The starting design is a 72-residue helical minibinder against a Zn-ribbon domain-containing OB-fold protein from Nocardioides immobilis.

Target sequence: MERFPIVEVTAEPELEPYWSAAREGRLVLARCSVCGATPWMPRPFCSTHPRAVVEWIETGGRATIYSWTTVMKGEGVFKDSSPYVLAVVELEDGPRILTNVVTGDDEHLCIGQPVSAVFDHRAAGGSILRFITDDARTGTPLAGAQHGN

Starting design: GREREERLREFFRREVKLFFAMVPGLPSFASNEEGARTLARLLKALFPREVRSEEDFEVLVDVIKELSREAQ

This is the structural model for those sequences.
Amino acid sequence: MERFPIVEVTAEPELEPYWSAAREGRLVLARCSVCGATPWMPRPFCSTHPRAVVEWIETGGRATIYSWTTVMKGEGVFKDSSPYVLAVVELEDGPRILTNVVTGDDEHLCIGQPVSAVFDHRAAGGSILRFITDDARTGTPLAGAQHGN
Amino acid sequence: GREREERLREFFRREVKLFFAMVPGLPSFASNEEGARTLARLLKALFPREVRSEEDFEVLVDVIKELSREAQ
């Protein structure tokens, strides 16, 4: 997370339920009350049923990697973030999401690997959704660790 | 046809614009041909009903490049 730059976002007022939840570390989706679609990106309407009420439902934020690319040369404000992962993840009981995946050092990724939602709260304008691997979440570097005393 | 292609352009512009706003670094990543095409391959996974042919894919690539330039 710290390797990524602090990026300003503009939270659209019509998406306040999404942004409010994100500020609390919660991932919510807009579900069409007529057909049950949960598009990503969230929006306050269903494109097929434009008059339908959308329901904002919370997810557990658990996903699996569907596909990814490793960006070896970041550009602009991302110059110092490379290598970093840009991925499509598939939410448990939800849509596919394009995101960054935070990985452990030298971690090898695979299709179907579990990841979970995390939020970067450093920007003033809104919290940024990313996903993290188990290795990165629990990783304390142990290589060259001094044991013993 | 052409009418479908115009509807696809509108759809892709709305969706890609939202992705550019919410996923940091996409305009920069997509600022060259290789990056734009890589992003299109990733986004294809999100639009299986809309991207059904190589022509549809090229429309998506074009929209990504256009929006990346606008984000400069």

All structures and binding effects described here are computed rather than measured.

On the binder's first helix, E15 forms a salt bridge with target R43, while binder L18, F19 and M22 gather around target M41. Binder P24, in the following loop, touches target V7, F78 and I128. The second helix lies against target V71, E75, L86 and L98. The third crosses the target's strands, where binder L42, L43, A45 and L46 meet a surface that includes target Y66, W68, V88, R96 and L98.

## Candidate 1

Do the binder substitutions M22I and P24V damage predicted binding?

Result: They do; predicted binding suffers greatly. At the end of the first helix, I22 keeps methionine's contacts with target W19 and M41 but loses Y18. In the loop, V24 trades target V7, F78 and I128 for N100, and binder L26 loses target L98. A shorter, branched side chain may lack methionine's reach, but either substitution could be responsible.

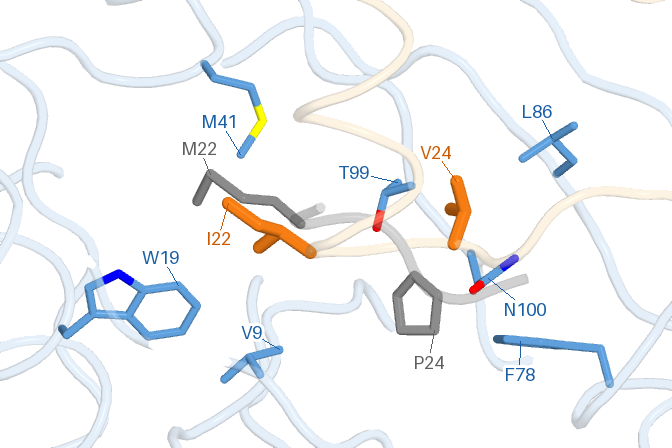
Binder M22I and P24V near target W19, M41, F78 and N100, with old side chains gray, new ones orange and target residues blue. Only one of the repeated predictions is pictured each time, with dashes for its possible hydrogen bonds; only those that persist from model to model count as bonds in the text.

## Candidate 2

Does L46W improve the binder's predicted affinity?

Result: No, predicted affinity drops. On the third helix, leucine touches target V88 and R96. Tryptophan keeps R96 and hydrogen-bonds to the backbone of target W40, but loses V88. Binder A45 also loses its contact with target Y66 and its backbone hydrogen bond to R96, suggesting that the bulky ring unseats this stretch of helix.

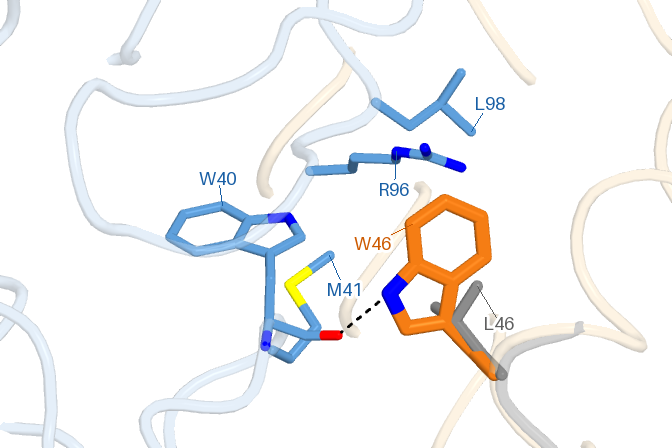
L46W near target W40 and R96, with the old binder laid onto the new pose.

## Candidate 3

How does a binder with L18E and L42Y compare with the best design so far?

Result: It falls short in predicted affinity. On the first helix, E18 exchanges target M41 for a salt bridge with R43, but sits near the like-charged target E12. On the third, Y42 keeps target V88 and L98, loses W68 and L86, and hydrogen-bonds to the backbone of R96 and L98.

The binder shifts, gaining contacts around its loop while its T38 and A45 lose theirs. The new polar bonds may not repay that disruption, though the two substitutions' effects cannot be separated here.

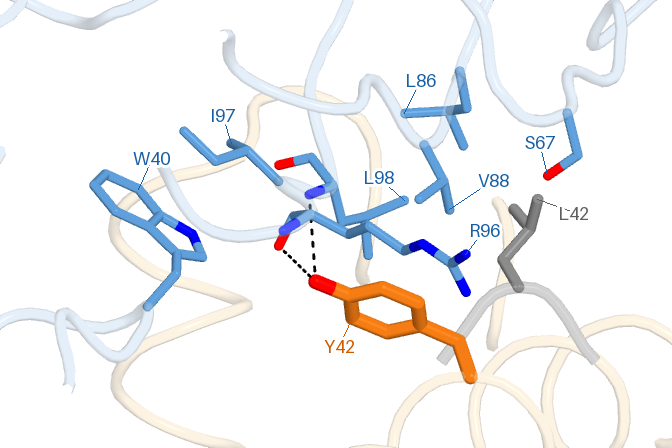
L42Y among target L86, V88, R96 and L98.

## Candidate 4

If the binder carries E15D and P24D, does predicted binding go down?

Result: Yes, it is predicted to drop. D15 preserves the salt bridge with target R43, although binder R14 now lies near that same positive charge. D24 keeps target F78 and pairs with R130, but gives up V7 and I128. A charge may suit this largely nonpolar spot poorly, though the shorter acid at position 15 could also contribute.

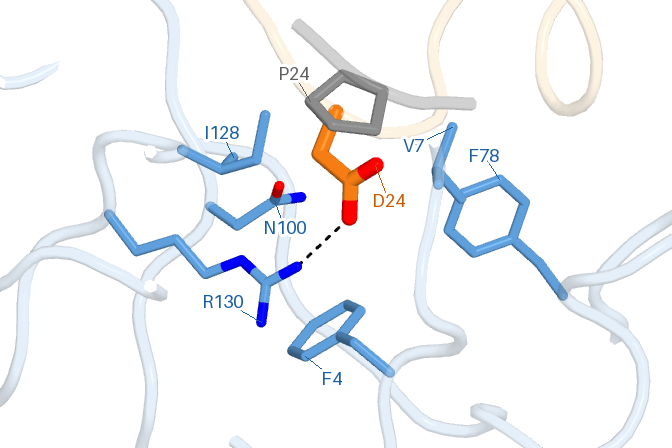
P24D near target V7, F78, I128 and R130.

## Candidate 5

Does P24H harm the modelled interaction?

Result: It does; modelled binding weakens. Histidine keeps target F78 and exchanges V7 and I128 for F4, P5 and Y84. It also hydrogen-bonds to target S81 and, through its backbone, to N100, while binder R14 again approaches target R43. These contacts do not readily explain the decline, and they show that a busier interface need not be a better one.

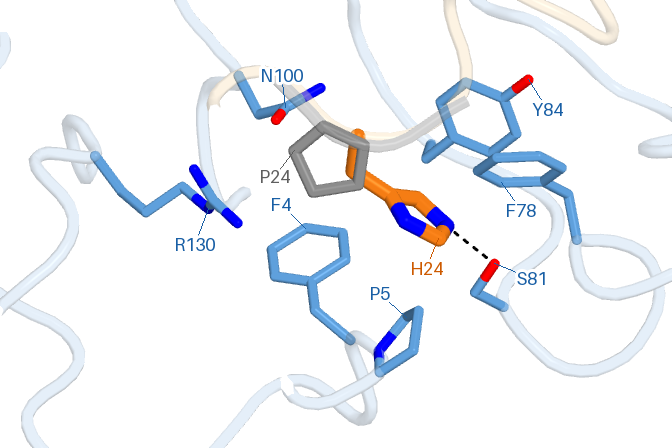
P24H near target F4, P5, F78, S81, Y84 and N100, with the old binder laid onto the new pose.

## Candidate 6

Do E5R and S28A raise the binder's expected affinity?

Result: Yes, expected affinity improves, and both substitutions are carried forward in the new best design so far. Position 5, on the first helix, has no lasting target contact as either residue. On the second helix, A28 touches target E75 just as serine does, so the contacts leave the gain unexplained. Alanine generally favors helices and arginine alters the binder's charge, but neither can be credited individually.

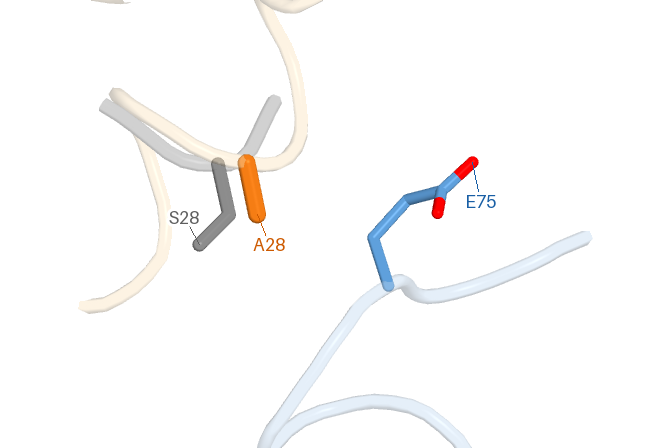
S28A beside target E75.

## Candidate 7

How does a binder with E15D and P24I measure up to the best design so far?

Result: It matches it closely in predicted affinity, and neither substitution is kept. D15 still pairs with target R43. I24 retains target F78, swaps V7 and I128 for F4, P5, Y84 and N100, and makes a backbone hydrogen bond to N100.

Binder F11, M22 and V23 gain contacts, while binder T38 loses target T69 and binder L42 loses target L86 and L98. Gains and losses may cancel. At least in this pairing, neither glutamate at 15 nor proline at 24 is indispensable.

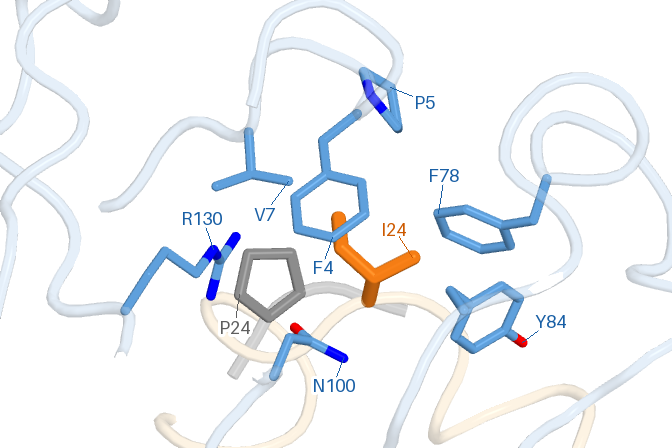
P24I near target F4, P5, F78, Y84 and N100.

## Candidate 8

With L18E alone, does the binder's computed affinity go down?

Result: Yes, computed affinity drops. Glutamate still touches target M41, as leucine does, and adds a salt bridge with R43. That arginine already has a partner in binder E15, so a second acid probably offers too little to make up for losing a good nonpolar contact with methionine.

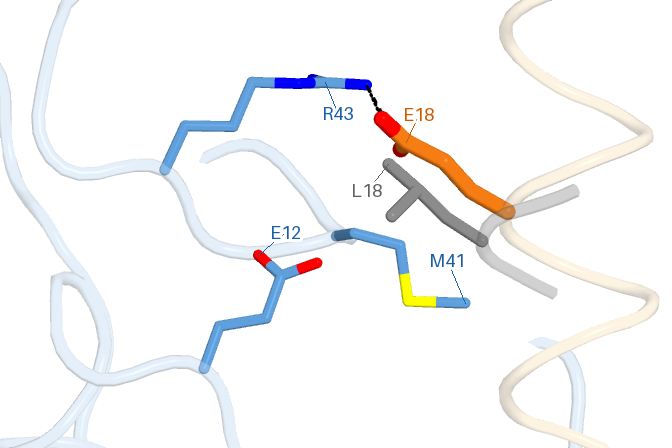
L18E near target E12, M41 and R43.

## Candidate 9

Does the binder substitution E15Q damage predicted binding?

Result: It does; predicted binding suffers severely. The salt bridge with target R43 disappears, and glutamine only grazes M41 and R43. Since glutamine is nearly the same size as glutamate, the missing negative charge is the likely cause.

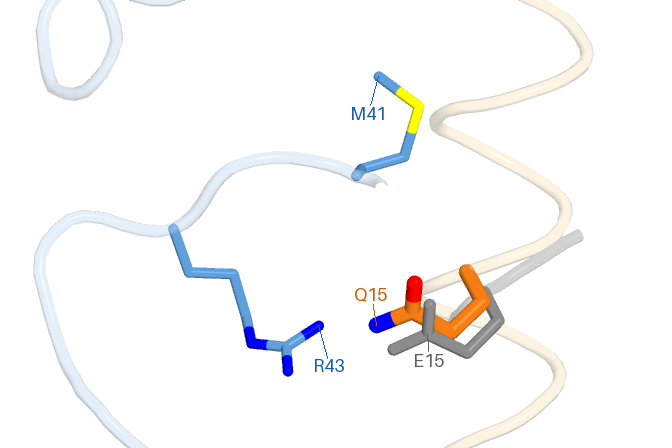
E15Q beside target M41 and R43.

## Candidate 10

Does L46V improve the binder's modelled affinity?

Result: No, modelled affinity is about steady, and leucine stays. Valine loses target R96 but keeps V88. Set beside the tryptophan variant, this suggests that a modest aliphatic side chain against V88 is enough here, and that trimming is easier to accommodate than added bulk.

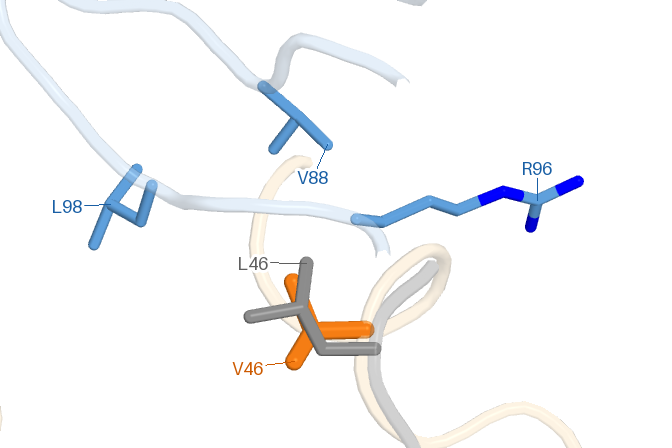
L46V near target V88, R96 and L98.

## Candidate 11

How does the L42R binder compare with the best design so far?

Result: It falls far short in predicted affinity. In the best design so far, leucine nestles among target S67, W68, L86, V88 and L98. Arginine keeps only V88 as a packing partner, and hydrogen-bonds to target T69 and the backbone of W68. Those bonds probably cannot offset lost nonpolar packing and the cost of placing a charge on this hydrophobic patch.

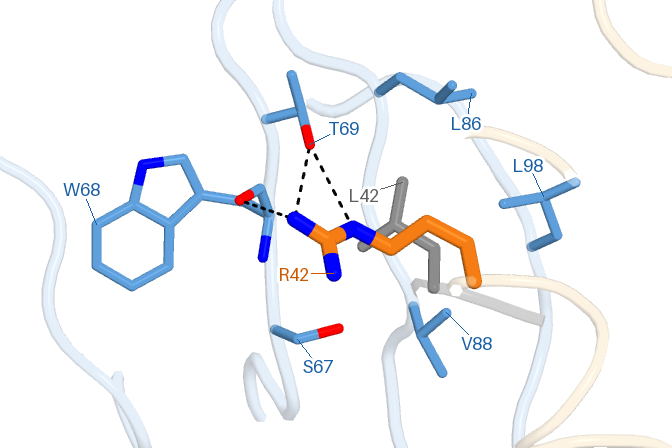
L42R among target S67, W68, T69, L86, V88 and L98.

## Candidate 12

If A28S and A45G enter the binder, does predicted binding go down?

Result: Yes, predicted binding drops sharply. The restored S28 still touches target E75. On the third helix, G45 keeps the backbone hydrogen bond to target R96 but has no methyl group to rest against Y66. Binder V23 gains a contact with target L98. Both substitutions replace alanine with a poorer helix former, so both may contribute, along with the lost Y66 contact.

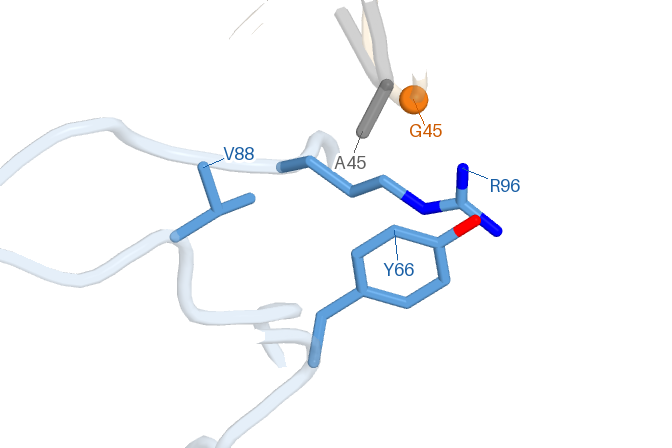
A45G near target Y66, V88 and R96.

## Candidate 13

Does L39V harm the binder's expected affinity?

Result: It does; expected affinity declines. On the third helix, leucine only brushes target L86 and L98, and valine makes no consistent target contact. So small a change at the interface hardly explains the outcome. Valine may also support the helix or the binder's own core less well.

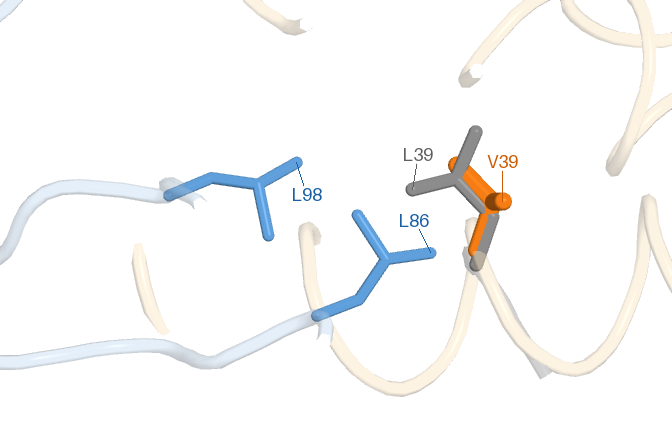
L39V near target L86 and L98.

## Candidate 14

Does E15I strengthen predicted binding?

Result: No, predicted affinity drops steeply. Isoleucine cannot form the salt bridge with target R43 and finds no stable contact in its place. Binder N32 gains a hydrogen bond to target E75, but binder P24 loses target F78 and binder L42 loses target W68. Like the glutamine variant, this points to a need for negative charge at position 15.

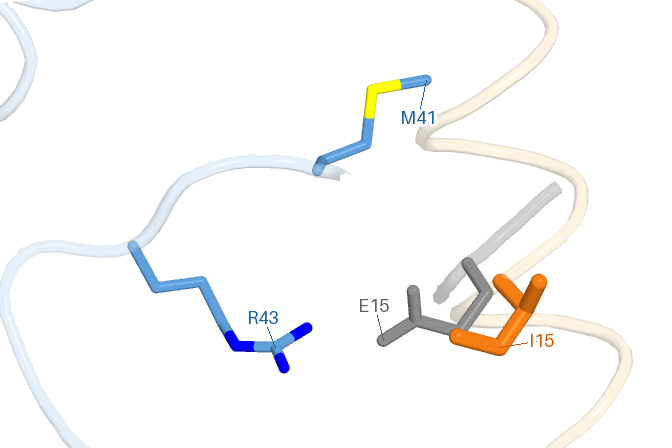
E15I near target M41 and R43.

## Candidate 15

How does the L18V binder fare against the best design so far?

Result: It falls short in computed affinity. Valine still touches target M41, but binder F19 loses target W40 and binder L46 loses target V88. With glutamate also unfavorable here, merely reaching M41 seems insufficient. Leucine's length and nonpolar shape may together help seat the helix.

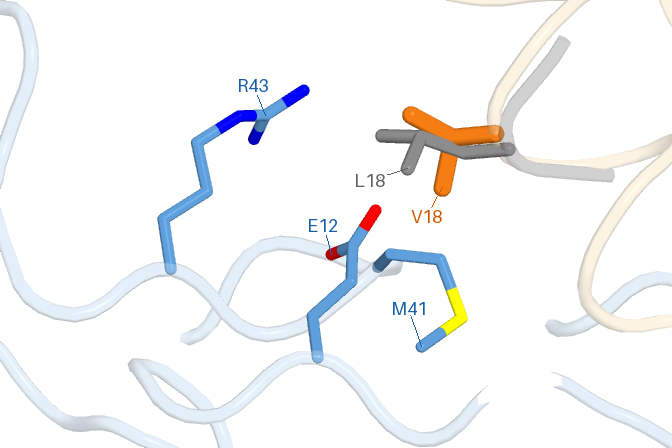
L18V near target E12, M41 and R43.

## Candidate 16

With F19T in the binder, does predicted binding go down?

Result: No, predicted binding rises greatly, and the substitution is kept. On the first helix, phenylalanine touches target W40, M41 and L98, whereas threonine touches only M41. Nearby, binder M22 gains target P42. Removing the large ring may let the helix settle more comfortably against this target loop, although the contacts alone do not account for so large a gain.

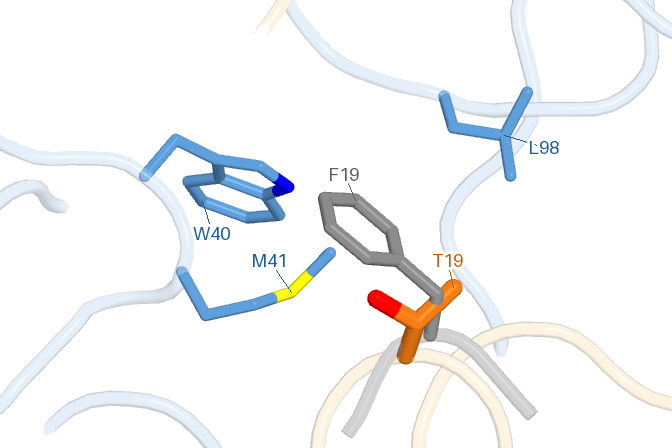
F19T near target W40, M41 and L98.

## What the predictions favor

Candidate 16 is the best design overall. It carries E5R, F19T and S28A, has a confidently modelled interface, and is predicted to bind far better than the starting design.

Final design: GRERRERLREFFRREVKLTFAMVPGLPAFASNEEGARTLARLLKALFPREVRSEEDFEVLVDVIKELSREAQ

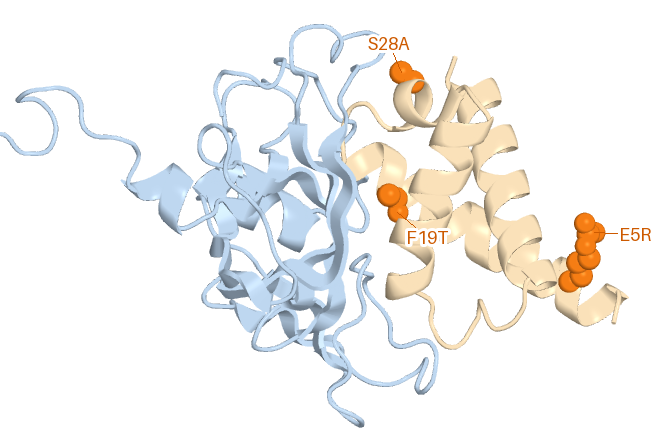
The whole final complex, with the target pale blue, the binder pale orange and side chains that differ from the start shown as orange spheres.

On the binder's first helix, the predictions favor an acid at position 15 to pair with target R43. Around target M41, they favor leucine at 18 and the small threonine over phenylalanine at 19. Binder M22 spans target Y18, W19 and W40 through P42, though it is never changed alone. In the loop, no tested replacement improves on proline at 24 beside target F78.

Against the target's strands, the predictions favor aliphatic side chains: leucine at binder positions 39 and 42, and leucine or valine at 46. Alanines at 28 and 45 and arginine at 5 are worth retaining, though their evidence comes from paired substitutions.

The changes to avoid are neutralizing position 15, charging 18 or 42, shortening 18 or 39 to valine, and placing histidine at 24 or tryptophan at 46. Extra hydrogen bonds and salt bridges are not predicted to help this binder when they come at the expense of well-fitted nonpolar contacts.